Variants of a nanobody against an eL8/eL30/eS12/Gadd45 domain protein

The target is the ribosomal protein eL8/eL30/eS12/Gadd45 domain-containing protein.

Target sequence: MDLTRQLKIAMGSGSMLFGQKQTVNACAKGDARLIILAANCPQTWIDDVHARHPDVAMHRVMLVNRELGIACAKPFSISTICILDAGSSELLTLRNNIE

Starting nanobody, numbered sequentially along the chain: QVQLVESGGGLVQPGGSLRLSCVASGFTFSNSRRGAMGWFRQAPGKEREGLSRIRLGGPAYTSYSDSVKGRFTISRDNAKNTVYLQMNSLKPEDTAVYYCARRFIDSSSNRASYYWGQGTQVTVSS

In silico complex, binder last:
């Protein structure tokens, strides 16, 4: 899968949130479909979200937060992306890789 | 076969209360290590919104959207395989079809799986 291309497709045809605070809010409501994590996303944050919301798929990628921000064409670093609606993208085929 | 059946909807005056129930079959709450039950609603002409969730298969961790926090309470009874939504201080803007949903990580595919109930109508009107 071309992650950068799929992220751009989802941004144009679906809905996503950037950042840990917005992601936690979406999890609390049950709106989070998938969480994409930068390689350097703090492990303590990941563990806390997983313990509270084990039913939300989480996928850690090899990109660090600066690189993930570039992949989303954003001028800021992105540690987490919360997918609400994948639109025409294939992002929801990503498997949970957090234990 | 997984099935979710909502009940307890109806007509209620503003300020009133209702308790929704969702009876689950085809799986057991206590055995759902990577699962949660949730309540959603959809008003006419609006998108479905998430209201509240409760973790399965462990401590009963609960969470709420800001729109219902303090007024709605989610709970479950593992022996009856049932989740509840206690709705207090109801307002006309709470009028919607309320859906029960199950979400879990399927251990064989390692992907999220989803099941929805049929919905139950809640109408808050004078």
């Amino acid at each position: 899968m071309d992650l950068t291309r799929q992220l751009k497709i989802a941004m144009g045809s679906g809905s996503m949130l950037f950042g840990q605070k917005q992601t936690v809010n979406a999890c609390a409501k049950g709106d989070a479909r998938l969480i994409i994590l930068a390689a350097n996303c703090p492990q303590t944050w990941i563990d806390d979200v997983h313990a509270r919301h084990p039913d939300v798929a989480m996928h850690r990628v090899m990109l660090v937060n600066r690189e993930l921000g570039i992949a989303c064409a954003k001028p800021f670093s992105i540690s987490t992306i919360c997918i609400l609606d994948a639109g025409s993208s294939e992002l929801l085929t990503l498997r949970n890789n957090i234990e | 076969q997984v099935q979710l059946v909502e009940s307890g909807g109806g007509l209620v005056q503003p300020g009133g209360s209702l308790r929704l129930s969702c009876v689950a079959s085809g799986f057991t709450f206590s055995n759902s290590r990577r699962g949660a039950m949730g309540w959603f609603r959809q008003a006419p002409g609006k998108e479905r919104e998430g209201l509240s969730r409760i973790r399965l298969g462990g401590p009963a961790y609960t969470s709420y959207s800001d729109s219902v926090k303090g007024r709605f309470t989610i709970s479950r009874d593992n022996a009856k395989n049932t989740v509840y939504l206690q709705m207090n201080s109801l307002k006309p803007e709470d009028t919607a079809v309320y859906y029960c949903a199950r979400r879990f990580i399927d251990s064989s595919s390692n992907r999220a799986s989803y099941y929805w109930g049929q919905g139950t109508q809640v109408t808050v009107s004078s």

Every effect on binding described here, like every structure, is a computed prediction and not a measurement.

The first variant combines R103N and Y114T in the binder's CDR3 and is predicted to bind worse than the start. Before the edits, R103 forms a salt bridge with target D55 and a hydrogen bond to the backbone of target A32, while Y114 hydrogen-bonds to target R33. The shorter replacements may not reach these partners, but the variant has no reliable pose to inspect. The start remains the working design.

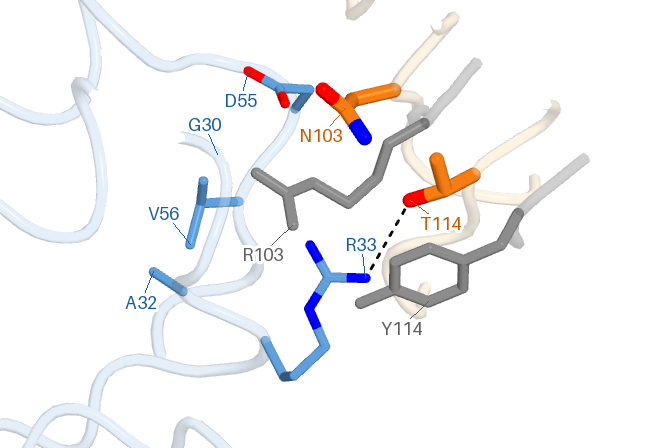
R103N and Y114T near target A32, R33 and D55, with old side chains gray, new ones orange and target residues blue. Throughout, dashed lines are the polar contacts of just the one model drawn; some don't hold up in repeat predictions, and the text doesn't count them.

With R53Y in CDR2 and N110S in CDR3, predicted binding is greatly reduced. Binder R53 normally pairs with target D55 and rests on target G30, and binder N110 bonds backbone to backbone with target N96. The variant cannot be placed with confidence and is dropped. Losing the charge opposite the aspartate is one plausible cause.

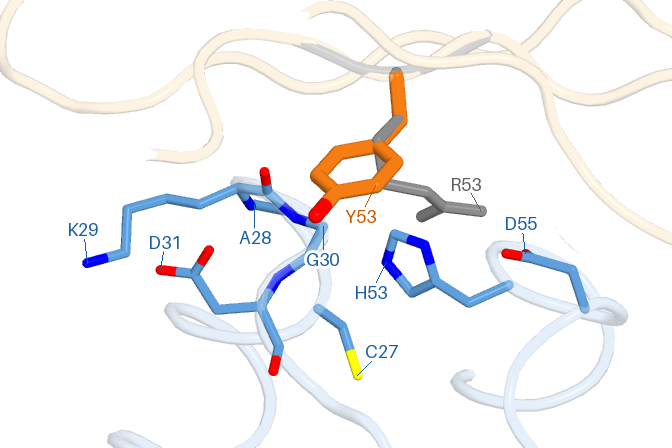
R53Y, overlaid on the earlier pose, near target G30, H53 and D55.

R103K alone is predicted to strengthen binding. Lysine keeps the salt bridge to target D55 and the bond to the target A32 backbone, and adds one to the target G30 backbone. Its compact charged tip may fit these carbonyls better than the broad end of arginine. Nearby contacts also shift, with binder I105 now reaching target V56 and binder R34 leaving target H50. K103 enters the working design.

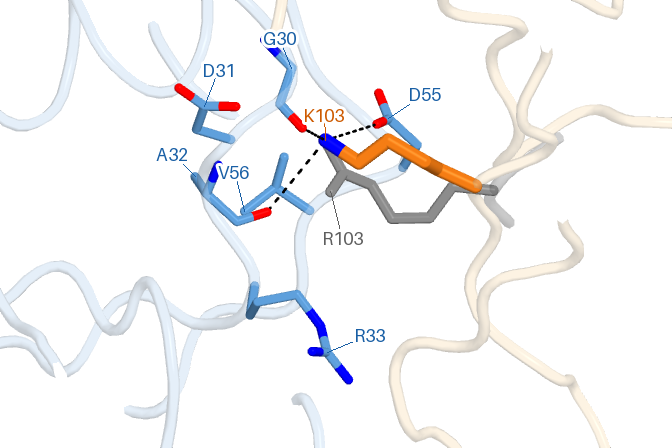
R103K beside target G30, A32 and D55.

R34V in CDR1 with R111F in CDR3 is predicted to bind far worse. In the working design, these two arginines hydrogen-bond to the target backbone at P54 and T93 respectively. Neither hydrophobic side chain can do so, which may matter, although no dependable pose emerges. Both arginines stay.

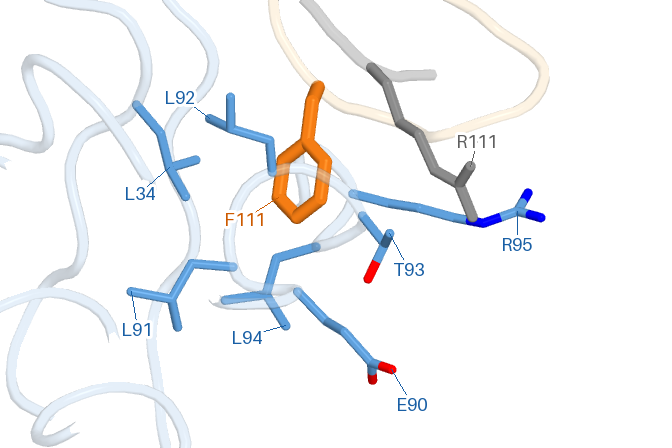
R111F, overlaid on the earlier pose, near target T93, L94 and R95.

Pairing S109G with N110H is predicted to weaken binding sharply. Binder S109 only grazes target R95, but binder N110 makes the main-chain bond to target N96. A flexible glycine and a bulkier histidine could unsettle this stretch of CDR3, though the variant's placement is too uncertain to tell. Neither edit is kept.

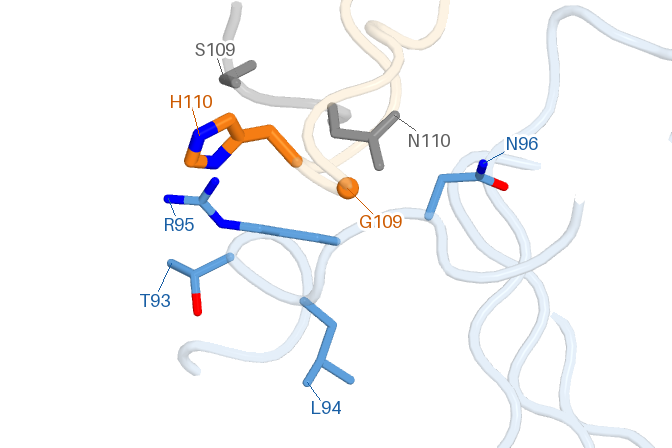
S109G and N110H, overlaid on the earlier pose, near target R95 and N96.

The A112Y and Y114H variant is predicted to bind worse and is set aside. Y112 packs against target R33, which alanine hardly reaches. H114, however, gives up the tyrosine's packing on that residue and its bond to the target A32 backbone. Binder G50, S63 and K103 also lose hydrogen bonds, so the new packing seems not to cover the losses.

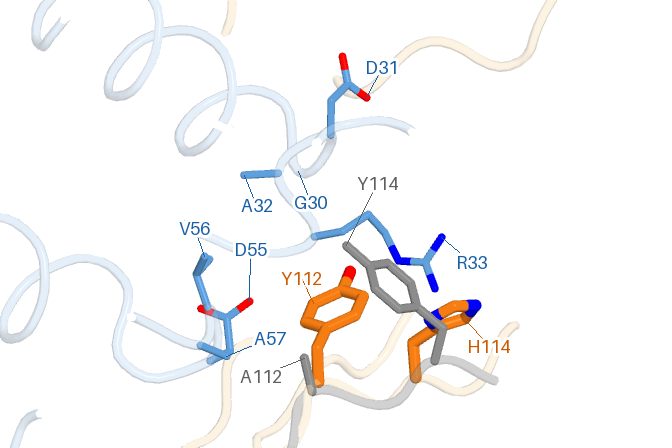
A112Y and Y114H near target A32, R33 and A57.

For R53Q and Y61D, both in CDR2, predicted binding is much reduced. R53 had bridged to target D55 and hydrogen-bonded to target R52 and H53, with Y61 lying against target R52. The nanobody now takes a different pose, with both new residues near target M62. This suggests that one or both originals help set its orientation, and both are retained.

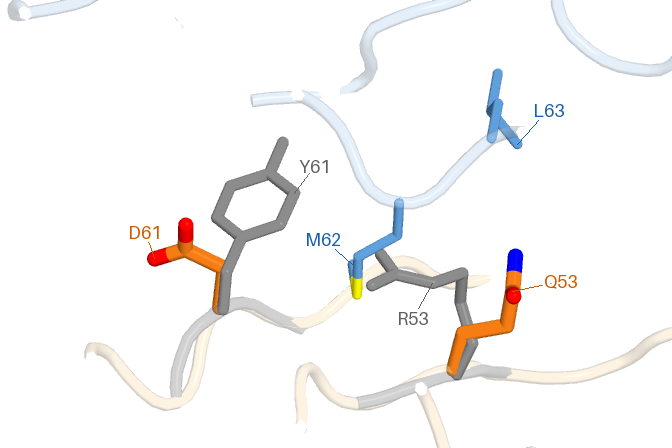
R53Q and Y61D near target M62 and L63, with the old binder overlaid on the new pose.

I105L with Y114E is predicted to bind far better. Leucine covers the same target residues as isoleucine: D55, V56, A57 and N96. Glutamate trades the tyrosine's packing and hydrogen bond for a salt bridge with target R33. That charge pair is the likelier source of the gain, though the edits are not tested apart. The gain comes even as binder K103 loses its salt bridge and its bond to target A32. Both edits join the working design.

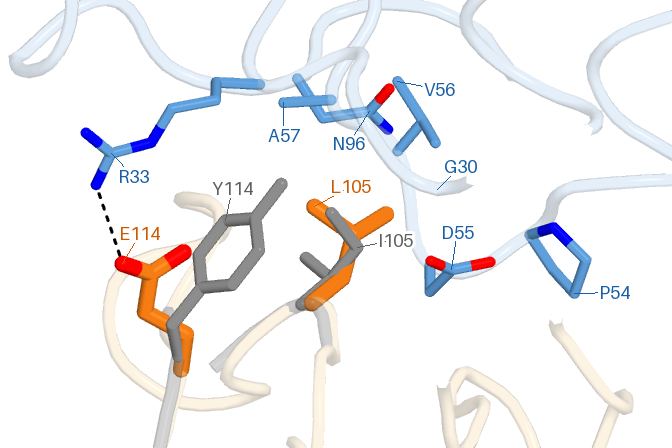
I105L and Y114E with target R33, D55, V56, A57 and N96.

Together, F104Y and L105Y are predicted to weaken binding. Binder position 104 only brushes target D55 with either ring. Y105 gains a hydrogen bond to the target N96 backbone but leaves target V56, while binder A36 and G50 lose their contacts with target D55 and D31. The larger side chain may shift how the binder sits. The working design is unchanged.

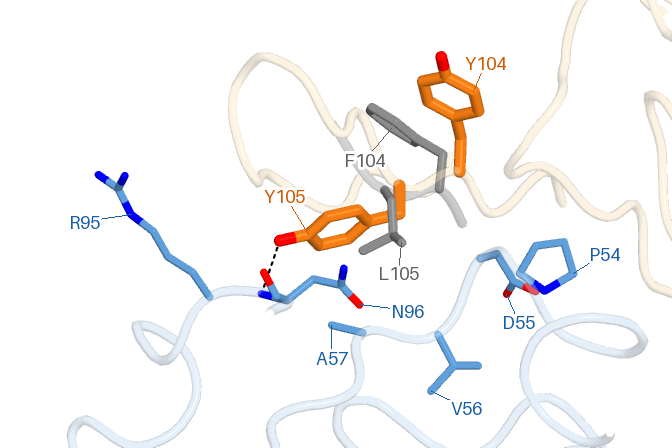
F104Y and L105Y near target D55, V56, A57 and N96.

R34E plus N110T leaves predicted binding greatly reduced, and neither is adopted. Binder position 34 has only marginal contact before and after, although its charge reverses near target D55. T110 abandons the asparagine's hydrogen bonds with target N96 and meets target L92, L94 and R95 instead. Binder R111 also comes close to the like-charged target R33, so CDR3 appears to have slipped along the surface.

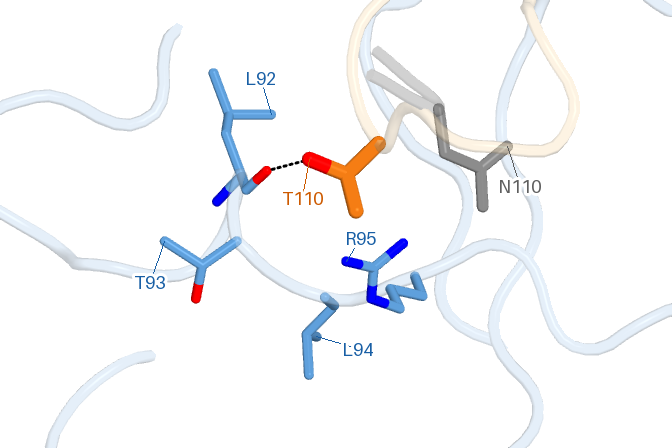
N110T near target L92, L94 and R95, with the old binder overlaid on the new pose.

R55L in CDR2, with L105I restoring the isoleucine, is predicted to bind better. L55 loses the arginine's bond to the target A51 backbone but still packs on target P54, and a nonpolar side chain may suit that proline ring. I105 touches the same residues as leucine, and binder Y61 comes off target R52. No new contact accounts for the gain. Both edits are carried forward.

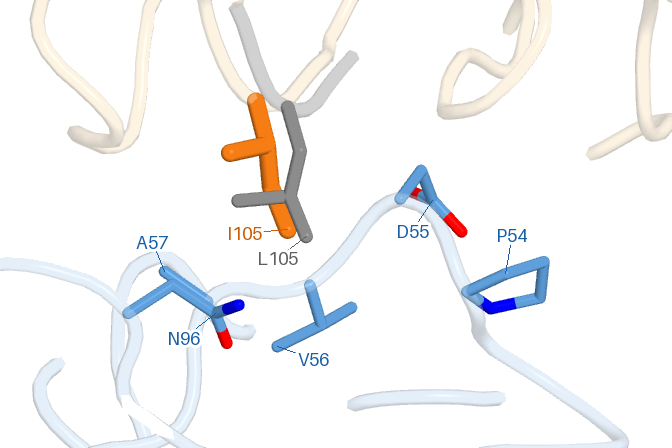
L105I against target D55, V56, A57 and N96.

The combination of G35D and R53L is predicted to bind much worse and is discarded. It removes the binder's salt bridge to target D55 and puts a negative charge at a position that borders this aspartate, probably making the site less hospitable. The nanobody moves to another pose, where L53 lies on target A73, K74 and P75.

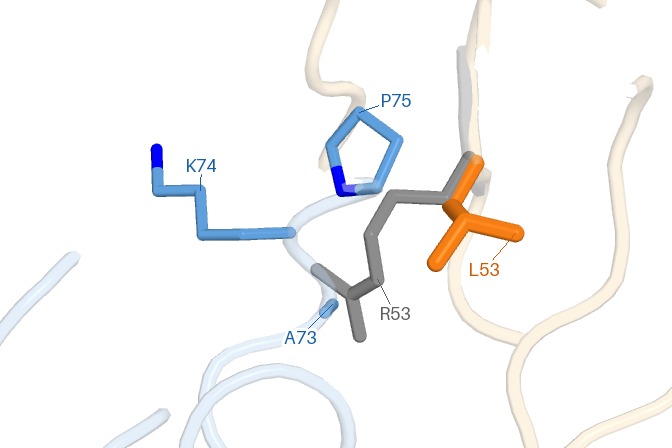
R53L near target A73, K74 and P75, with the old binder overlaid on the new pose.

When R53L is paired with Y61D, predicted binding falls steeply. Y61 has no steady target contact in the working design, whereas R53 engages target A28, H53 and D55. Loss of the arginine is therefore the stronger suspect, but there is no trustworthy pose to confirm it. The working design stands.

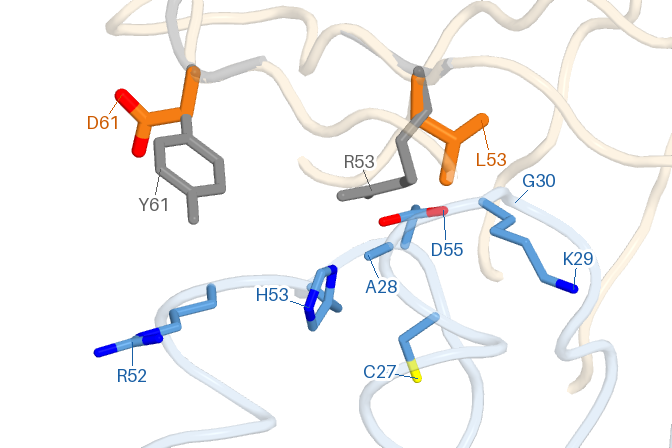
R53L and Y61D, overlaid on the earlier pose, near target A28, R52, H53 and D55.

R53Y with R111D is predicted to weaken binding severely. Binder R111 sits close to target R95, so an acid might seem a better match there. Yet the arginine also packs on target T93 and R95 and bonds to the T93 backbone, and the accompanying edit removes the partner of target D55. The complex has no well-defined pose, the two effects cannot be separated, and neither edit is taken up.

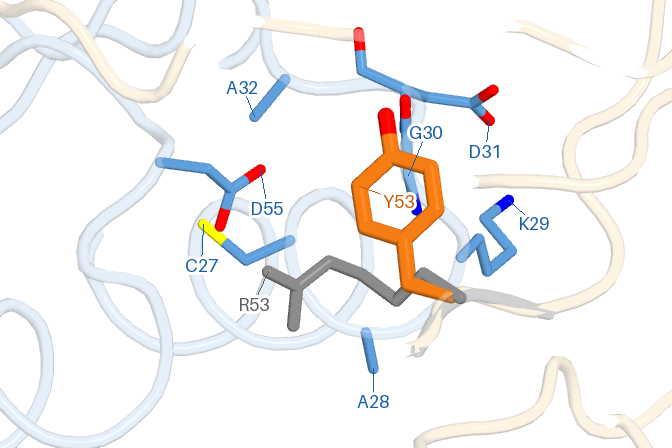
R53Y, overlaid on the earlier pose, near target A28, G30 and D55.

The variant carrying R34T and R53Q is predicted to bind worse. T34 packs on target P54 and forms a main-chain bond with target D55, where arginine made only glancing contact. Q53 bonds to the target C27 backbone and touches target G30, but cannot form the salt bridge. These new contacts may offset part of the loss. The variant is not kept.

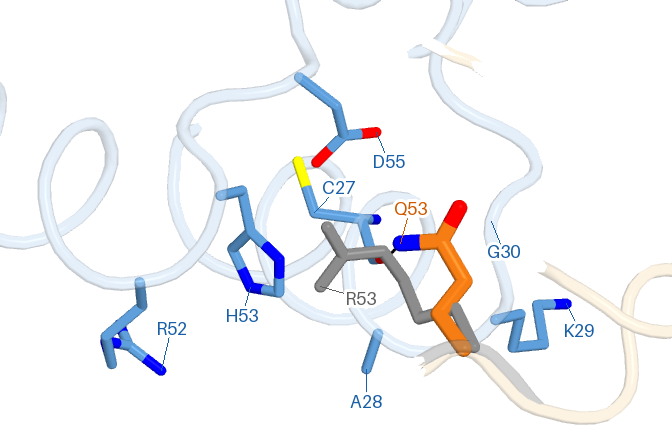
R53Q among target C27, G30, H53 and D55.

With L55W and F104A, the nanobody is predicted to bind far worse, so both edits are dropped. W55 still rests on target P54 and A104 still skims target D55, while binder R53 loses its packing on target A28. The contacts explain little of so large a change. Tryptophan may crowd its neighbors, or F104 may support the shape of CDR3.

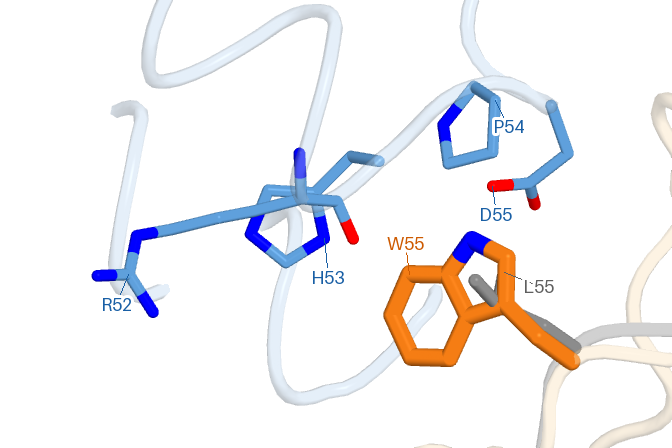
L55W beside target R52, H53, P54 and D55.

Under R34N and E114Y, predicted binding is strongly reduced. Binder R34 lies at the fringe of the interface, while E114 holds the salt bridge to target R33. No pose is convincing, but the result fits the idea that this charge pair matters. The working design keeps R34 and E114.

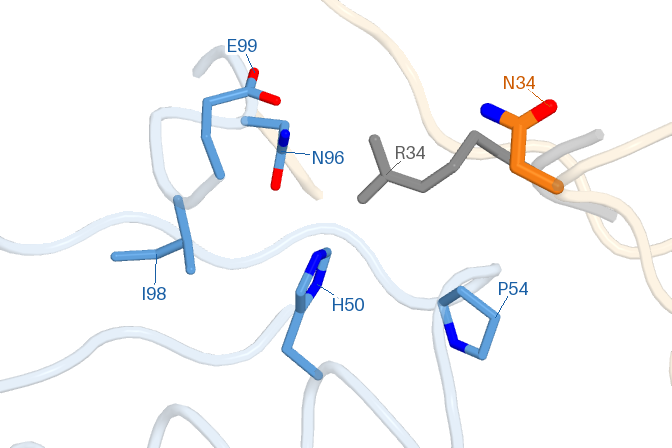
R34N, overlaid on the earlier pose, near target P54, N96 and E99.

L55R with I105Y is predicted to bind much worse and is left behind. R55 recovers its bond to the target A51 backbone, and Y105 bonds to the target N96 backbone while losing target V56. As in the earlier Y105 variant, binder A36 and G50 lose their contacts. Added hydrogen bonds apparently do not repay a poorer fit.

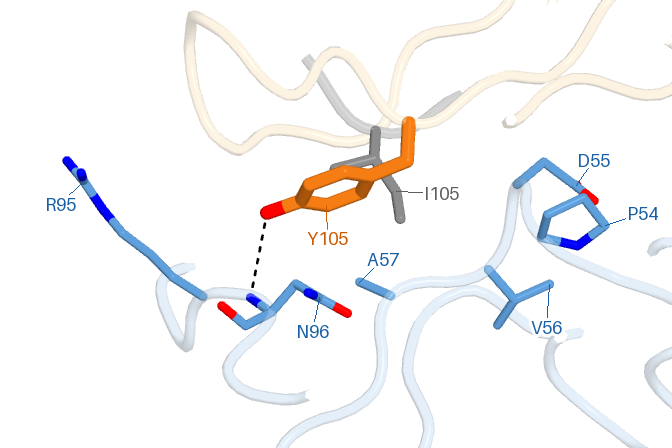
I105Y near target D55, V56, A57 and N96.

G35S and L55V together are predicted to strengthen binding, and both enter the working design. S35 hardly touches target D55, just like the glycine, and V55 packs on target P54 as leucine does. The contacts do not explain the improvement. Serine might stiffen CDR1, or valine might cover the proline with less bulk.

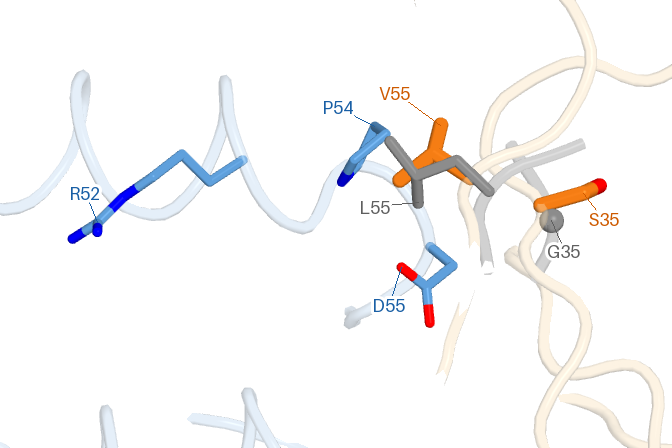
G35S and L55V near target R52, P54 and D55.

This last working design is the best overall. It differs from the start by G35S, R55V, R103K and Y114E, has a confidently modelled interface, and is predicted to bind far better.

Final sequence: QVQLVESGGGLVQPGGSLRLSCVASGFTFSNSRRSAMGWFRQAPGKEREGLSRIVLGGPAYTSYSDSVKGRFTISRDNAKNTVYLQMNSLKPEDTAVYYCARKFIDSSSNRASEYWGQGTQVTVSS

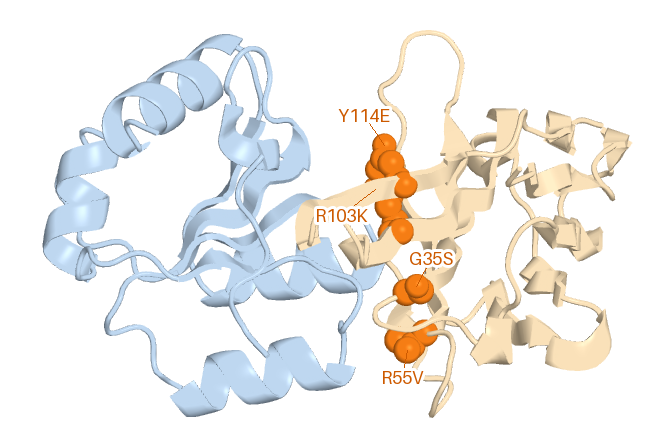
The final complex, with the target pale blue, the binder pale orange and side chains that differ from the start as orange spheres.

Against this target, the predictions favor two charge pairs: binder R53 with target D55, and binder E114 with target R33. Every variant that replaces R53 fares worse, though each also carries a second edit. At binder position 103, lysine is preferred to arginine in the only single edit, although its early bonds are gone in the final model, where it lies near the like-charged target R33.

Along the target stretch from P54 to A57, the predictions favor modest aliphatic side chains: valine or leucine at binder position 55 and isoleucine or leucine at 105, with serine accepted at 35. Binder N110 and R111 hold the backbone of target N96 and T93, and the better designs keep both. Binder A36, F40, G50, Y61, S63 and S65 complete the interface, with the framework residues among them covering target A28 to D31.

As far as paired edits can show, the predictions argue against large aromatic side chains at binder positions 55 and 105, acids at 34, 35 or 61, loss of either salt bridge, and replacement of R34, F104, N110 or R111.